# Reading a nanobody interface on ThiS

The target is ThiS from Bacteroidota, a small sulfur carrier protein of thiamine biosynthesis. The sequence used here may represent a single domain of it.

Target sequence: MEVLVNNELYAVQQGTTIAALLQFIQITTHKGIAVAINNQVIPKASWADKPLNNADNVTIIRATQGG

The binder is a nanobody (VHH) of 125 residues, numbered sequentially along the chain and not by an antibody convention.

Starting nanobody: QVQLQESGGGLVQPGGSLRLSCAASGFSFSTHDTGWFRQAPGKEREFVAASSRRSGITNYADSVKGRFTISTDNAKNTVYLQMNSLNSGDTAVYYCAASPRHIVDPGVESFYSYWGQGTQVTVSS

A model of the two together, with the target as the first chain:
Amino acid sequence: MEVLVNNELYAVQQGTTIAALLQFIQITTHKGIAVAINNQVIPKASWADKPLNNADNVTIIRATQGG
Amino acid sequence: QVQLQESGGGLVQPGGSLRLSCAASGFSFSTHDTGWFRQAPGKEREFVAASSRRSGITNYADSVKGRFTISTDNAKNTVYLQMNSLNSGDTAVYYCAASPRHIVDPGVESFYSYWGQGTQVTVSS
């Protein structure tokens, strides 16, 4: 299946979770990171259990790290 | 028109080395993920190695780890597979593959959009 991540197409297996996607793209620290699917922010606690669906639009946001 | 062309195959003795090349036309490897697969006679095609264009992350099949290295020369628009310490189990037709999408699981053949015609590697005593 395919998903869009920050406007780039990814080929992923069915059942890929947000956490698995982040690990694949080497986002190994989750501090200062927010993830939205189809413009809906997904809580960090849900990332390990939230599967992606075909044609999902995933936005990964890196906030400026505050002191 | 997109094309991939492999070269560099041939006959080699056990313990020897070969470097395969895959030249692309119609697209740039800087915008595509790449992979190498191989098919021995009478067997299914199997994953060998892959490279992600975004980060340069590489993946290898367990049977080739430490012996094979995938690399990319963007100036020549060519992907290489350096094969060292070859043994008879490495005899196969080797295929280069590419995708404009980021491939999360490089062993899944259906994720690759473009394929070369293959180059024969034969390891014989």

The site on the target spans Met1, Glu2 and the stretch from Glu8 to Val12 in strands, Leu21 and Phe24 in a helix, and Gln13, Thr16 and Gln26 in loops. All structures and changes in binding described here are computed, and none has been measured.

Each round makes one mutation in the running best and is judged against it. At first that is the starting nanobody, which cannot be placed on the target with confidence.

## Side chains in CDR3 and CDR2

Round 1 makes Val108→Thr in the binder's CDR3. What does a hydroxyl in place of a methyl group do?

Predicted binding is essentially unchanged, and the starting design remains the running best. Threonine has nearly the shape of valine but is more polar. Neither version settles into a reliable pose, so there are no contacts to compare.

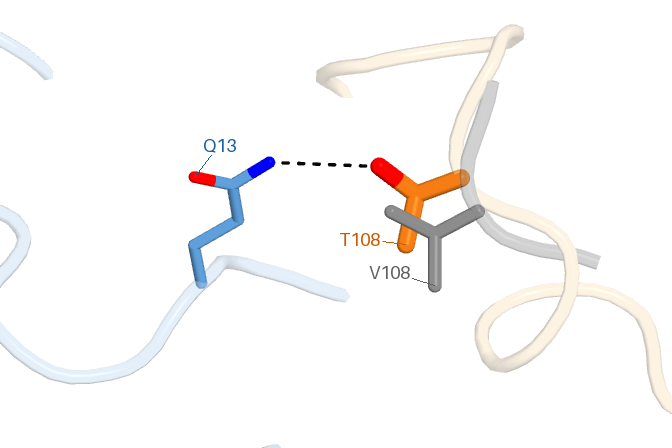
Val108→Thr is shown with target Gln13, with the old side chain in gray, the new one in orange and the target's residues in blue, as in all the close-ups. Here and below, any dashes link polar atoms that lie close in one sampled model; only those that persist from model to model count as bonds in the text.

How does the design respond in round 2 to Ile103→Thr, also in CDR3?

The mutation brings a predicted loss and is set aside. Threonine keeps the branch next to the backbone but is smaller and less hydrophobic than isoleucine. The lost nonpolar bulk may matter, although the placement is too uncertain before and after to show where.

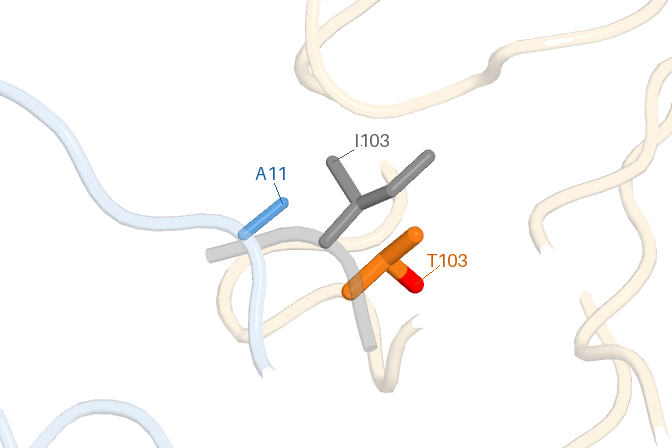
Ile103→Thr is shown with target Ala11.

Round 3 moves one position back along the loop. What follows from His102→Glu?

This variant underperforms the starting design in silico. A ring that can donate or accept hydrogen bonds gives way to a negatively charged carboxylate. That could be a poor match for a site with glutamates of its own, but neither design has a dependable pose to support the idea.

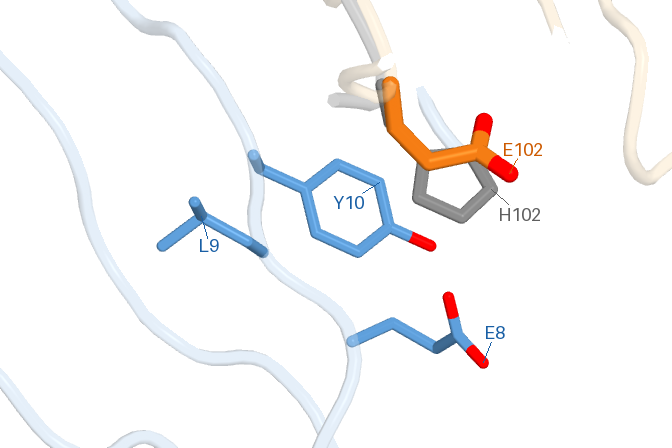
His102→Glu is shown with target Glu8, Leu9 and Tyr10.

In round 4, the binder's CDR2 receives Arg54→Phe. How does an aromatic ring compare with a positive charge?

The result is a predicted loss, so Arg54 stays. Phenylalanine offers a broad nonpolar face but cannot form salt bridges or side-chain hydrogen bonds. Both complexes are uncertain, so any role for the charge is only an inference at this stage.

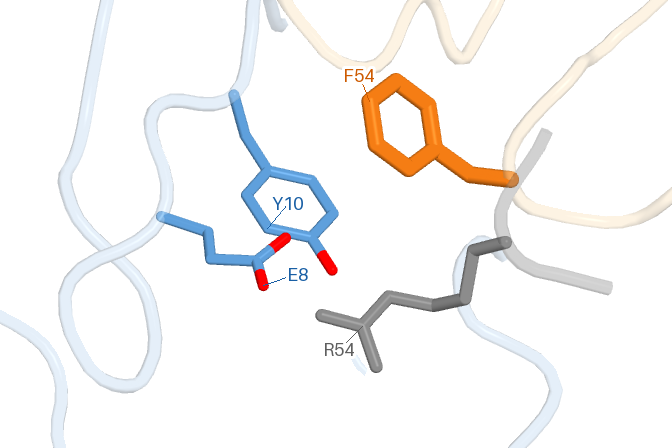
Arg54→Phe is shown with target Glu8 and Tyr10.

What happens when round 5 puts an arginine into CDR2 through Ser55→Arg?

The variant performs about the same in silico, and the running best does not change. The pose remains unresolved despite the much longer, charged side chain. Adding positive charge at this position makes no evident difference.

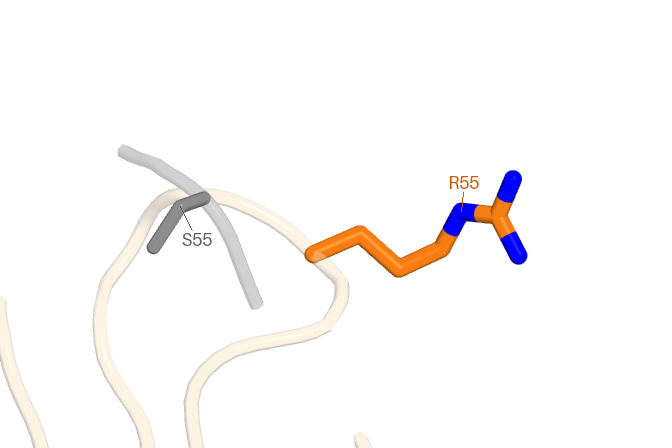
Ser55→Arg is shown with the old binder laid onto the new pose, and no target residue is close enough to be drawn.

Round 6 makes the same exchange three positions earlier in CDR2. How does Ser52→Arg fare?

The modelled interface improves, and this design becomes the running best. Where the serine version had no trustworthy placement, Arg52 now donates a hydrogen bond to the backbone of target Phe24 and rests against that residue.

Arginine suits such a spot because its long stem can lie along a hydrophobic surface while its tip reaches a backbone carbonyl. Since an arginine at position 55 made little difference, the benefit probably comes from placement more than from overall charge.

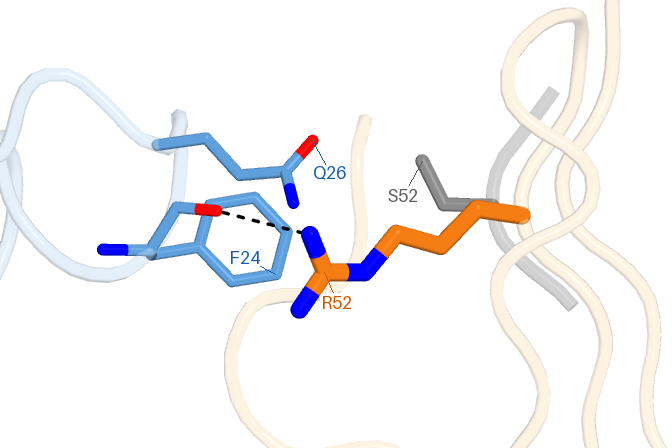
Ser52→Arg is shown with target Phe24 and Gln26.

## CDR3 along the target strand

With Arg52 carried forward, round 7 makes Phe111→Leu in CDR3. What is the effect of trading an aromatic side chain for an aliphatic one?

There is a predicted loss. In the running best, the binder's Phe111 lies against target Ala11, Val12 and Gln13, where the strand turns into a loop. With leucine, the complex can no longer be placed reliably. Both side chains are hydrophobic, which suggests that the flat shape of the ring matters here.

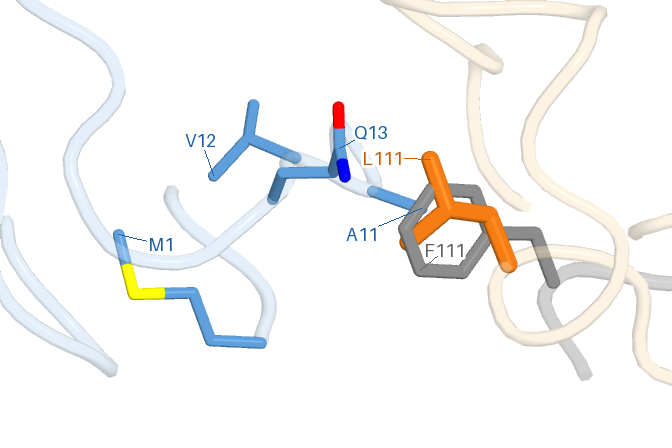
Phe111→Leu is shown with target Met1, Ala11, Val12 and Gln13.

What does round 8 produce with Val104→Ala, in the middle of CDR3?

The alanine version underperforms in silico, and valine is retained. The binder's Val104 forms a backbone-to-backbone hydrogen bond with target Ala11 and packs against Val12 and Phe24. Alanine keeps the same partners, so the contacts alone do not explain the loss. Plausibly its single methyl group fills this hydrophobic patch less well, and valine's preference for an extended backbone may also count.

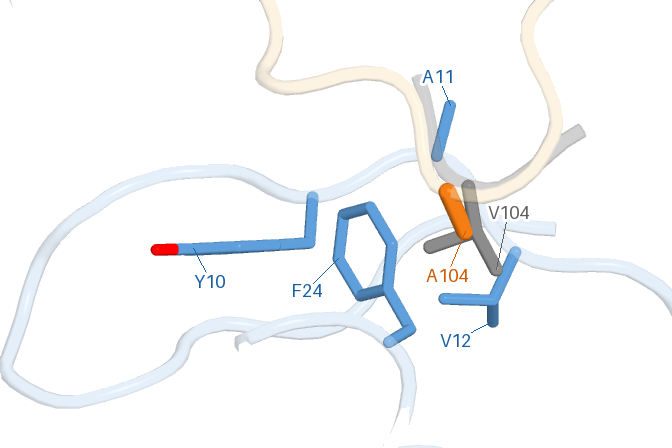
Val104→Ala is shown with target Tyr10, Ala11, Val12 and Phe24.

Round 9 tries Phe111→Ser. How does a small polar residue behave at this CDR3 position?

The modelled interface deteriorates sharply, and the mutation is dropped. Serine has little surface with which to replace the ring's packing on target Ala11, Val12 and Gln13, and the pose becomes uncertain. Read together with leucine, this suggests that the position needs both bulk and a suitable shape.

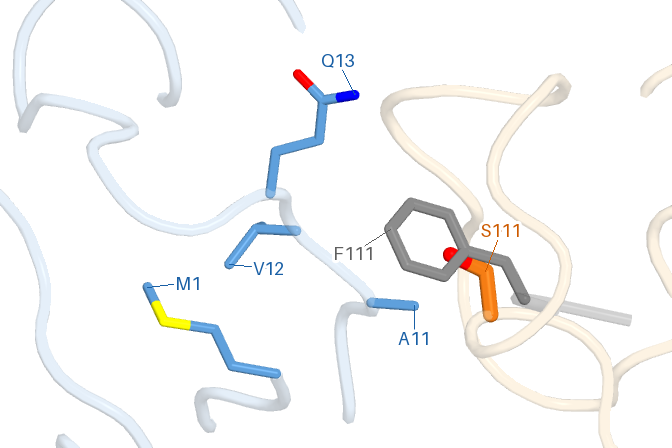
Phe111→Ser is shown with target Met1, Ala11, Val12 and Gln13.

What comes of Arg101→Gly, the CDR3 mutation of round 10?

It causes a large predicted loss. The binder's Arg101 forms a salt bridge with target Glu2 and packs against Glu2, Leu9 and Ala11. The glycine variant has no reliable pose. It removes the charge and the packing surface while also making the loop more flexible, so this round cannot tell which change costs most.

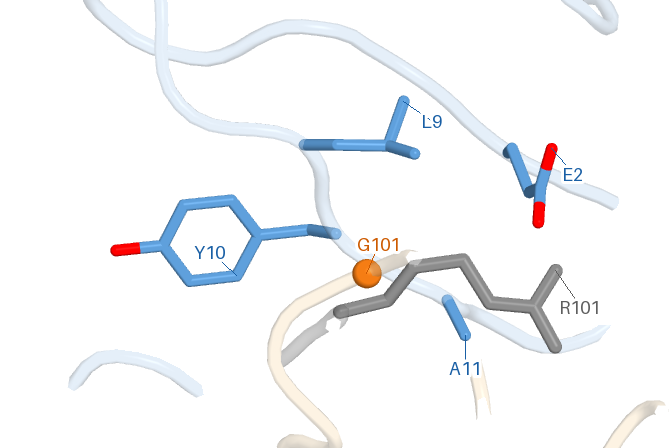
Arg101→Gly is shown with target Glu2, Leu9, Tyr10 and Ala11.

## Around Phe24 and the neighbouring strand

Round 11 revisits CDR2 with Arg52→Gly. Where does that leave the design?

It underperforms the running best in silico, so Arg52 stays. The arginine's hydrogen bond to the backbone of target Phe24 disappears along with its packing there, and glycine makes no consistent contact with the target. Serine and glycine both trail arginine, which fits the idea that this position needs reach.

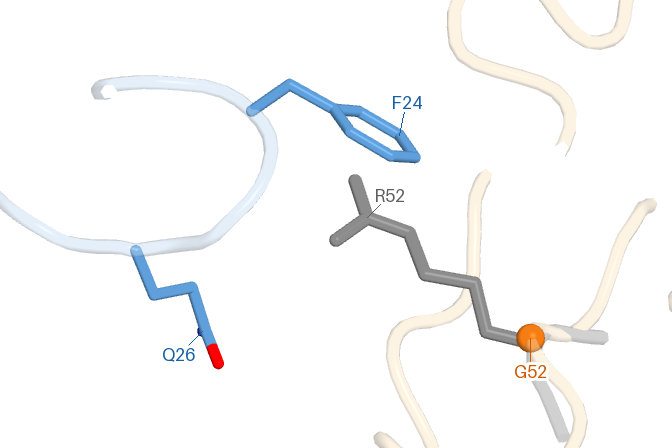
Arg52→Gly is shown with target Phe24 and Gln26.

In round 12, CDR3 takes His102→Met. What does a flexible, nonpolar side chain do here?

Predicted binding suffers a large loss. The binder's His102 hydrogen-bonds to target Glu8 and packs on Tyr10, while its backbone pairs with those of Leu9 and Ala11. With methionine, no dependable pose remains.

Methionine could in principle make the same backbone bonds, so the histidine side chain probably helps hold the loop in register. Glutamate also brought a predicted loss in round 3, and neither replacement offers a ring for Tyr10 or a good hydrogen-bond donor for Glu8.

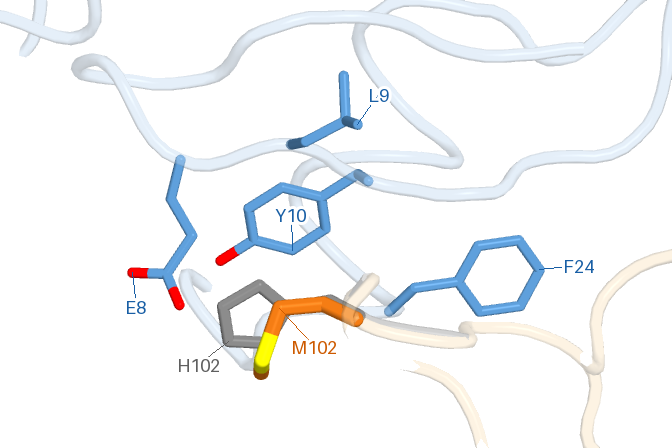
His102→Met is shown with target Glu8, Leu9, Tyr10 and Phe24.

How does Phe111→His, in CDR3, turn out in round 13?

It yields a predicted gain and joins Arg52 in the running best. Histidine packs on target Ala11, Val12 and Gln13, just as phenylalanine did. Elsewhere, the binder's Asp105 gains a hydrogen bond to the backbone of Gln13, while Arg52 loses its hydrogen bond to the backbone of Phe24.

The contacts at position 111 do not by themselves explain the gain. One reading that also fits leucine and serine is that a flat ring is needed, and that a smaller, more polar ring sits more comfortably beside Gln13.

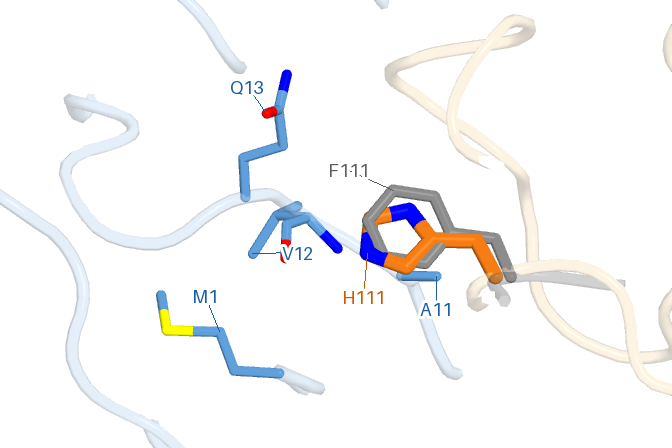
Phe111→His is shown with target Met1, Ala11, Val12 and Gln13.

Round 14 makes Ile103→Trp in CDR3. What does the largest side chain do at this position?

The modelled interface deteriorates markedly, and isoleucine is kept. The binder's Ile103 only grazes target Ala11 and Phe24, yet with tryptophan the whole placement becomes uncertain. Such light contact does not account for so large an effect. Since the smaller threonine also underperformed, isoleucine may help shape the loop between His102 and Val104, in a space that needs a nonpolar group of moderate size.

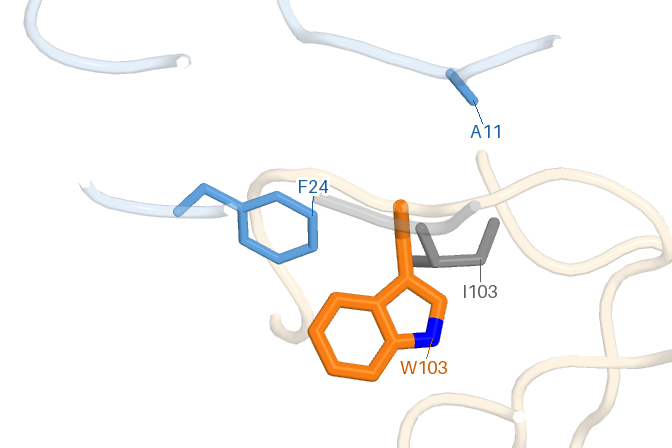
Ile103→Trp is shown with target Ala11 and Phe24.

## The polar edges of the site

What is the outcome of Asp105→Gln, made in CDR3 in round 15?

The variant outperforms the running best in silico and takes its place. The binder's Asp105 packed on target Gln13 and hydrogen-bonded to both its backbone and its side chain. Gln105 keeps the packing and the backbone bond, gives up the side-chain bond, and forms a new one with Thr16. The binder's Arg52 also recovers its hydrogen bond to the backbone of Phe24.

Glutamine is longer than aspartate, uncharged, and able to donate as well as accept hydrogen bonds. Those properties probably help it span this polar loop.

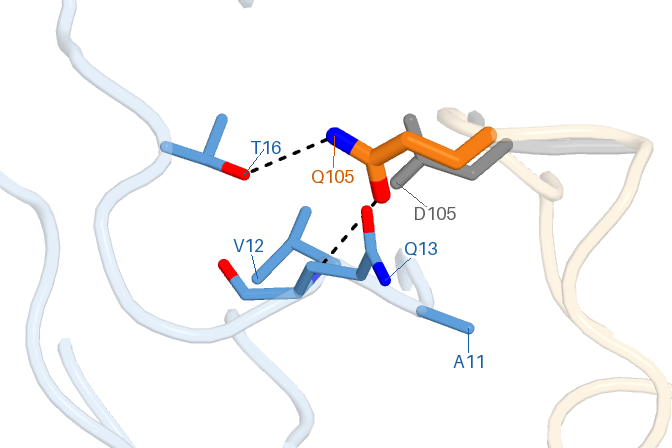
Asp105→Gln is shown with target Ala11, Val12, Gln13 and Thr16.

Round 16 makes Arg54→Leu in CDR2. How does a branched hydrophobic residue compare?

The change gives a predicted loss and is not kept. The binder's Arg54 forms a salt bridge with target Glu8, whereas leucine has no lasting contact with the target. His111 picks up a hydrogen bond to the backbone of Val12, but this evidently does not compensate. Phenylalanine underperformed here too, so the charge pairing is the likely reason that arginine is preferred.

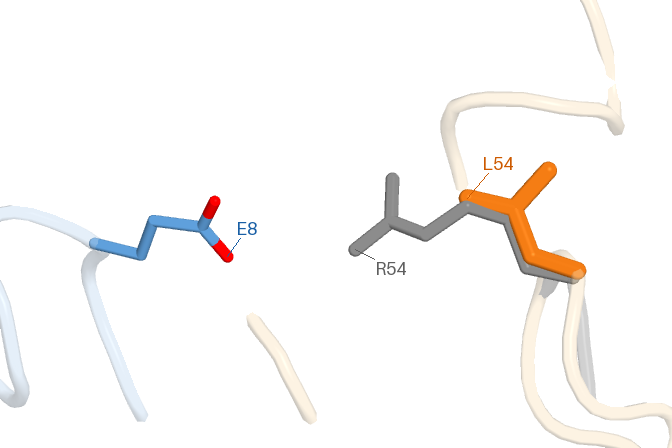
Arg54→Leu is shown with target Glu8.

## The complex as a whole

The best design overall is the one from round 15, carrying Ser52→Arg/Asp105→Gln/Phe111→His. It shows a large predicted gain over the starting nanobody, although its modelled interface is only moderately confident.

Final nanobody: QVQLQESGGGLVQPGGSLRLSCAASGFSFSTHDTGWFRQAPGKEREFVAASRRRSGITNYADSVKGRFTISTDNAKNTVYLQMNSLNSGDTAVYYCAASPRHIVQPGVESHYSYWGQGTQVTVSS

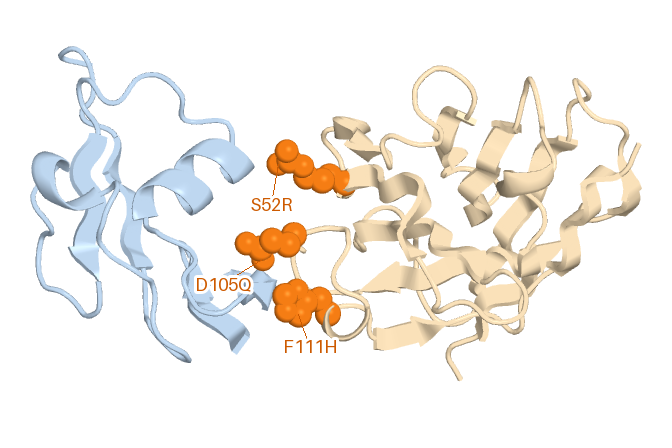
The whole final complex is shown with the target in pale blue, the binder in pale orange and the side chains that differ from the start as orange spheres.

## What this target asks of a binder

The predictions favor a CDR3 that pairs its backbone with the target strand at Leu9 and Ala11, through binder positions 102 and 104. At 102 they favor histidine, which bonds to Glu8 and packs on Tyr10 and Phe24. At 104 they favor valine over alanine, against the hydrophobic patch of Tyr10, Val12 and Phe24. Between them, isoleucine is preferred at 103 despite its minimal contact.

Around this core, the predictions favor arginines with specific partners: binder Arg101 with target Glu2, Arg54 with Glu8, and Arg52 with the backbone of Phe24. Near target Gln13, they favor a flat ring at 111, with histidine ahead of phenylalanine, and a neutral glutamine at 105 that reaches Thr16. The binder's Ile57 and Val108 add packing on Gln26 and Gln13 respectively, though the rounds do not establish how much either contributes.

The modelled results argue against stripping the side chains from 52 or 101, putting hydrophobic residues at 54, replacing His102 with glutamate or methionine, and giving up the ring at 111. They also disfavor shrinking Val104 and making position 103 either small and polar or much bulkier.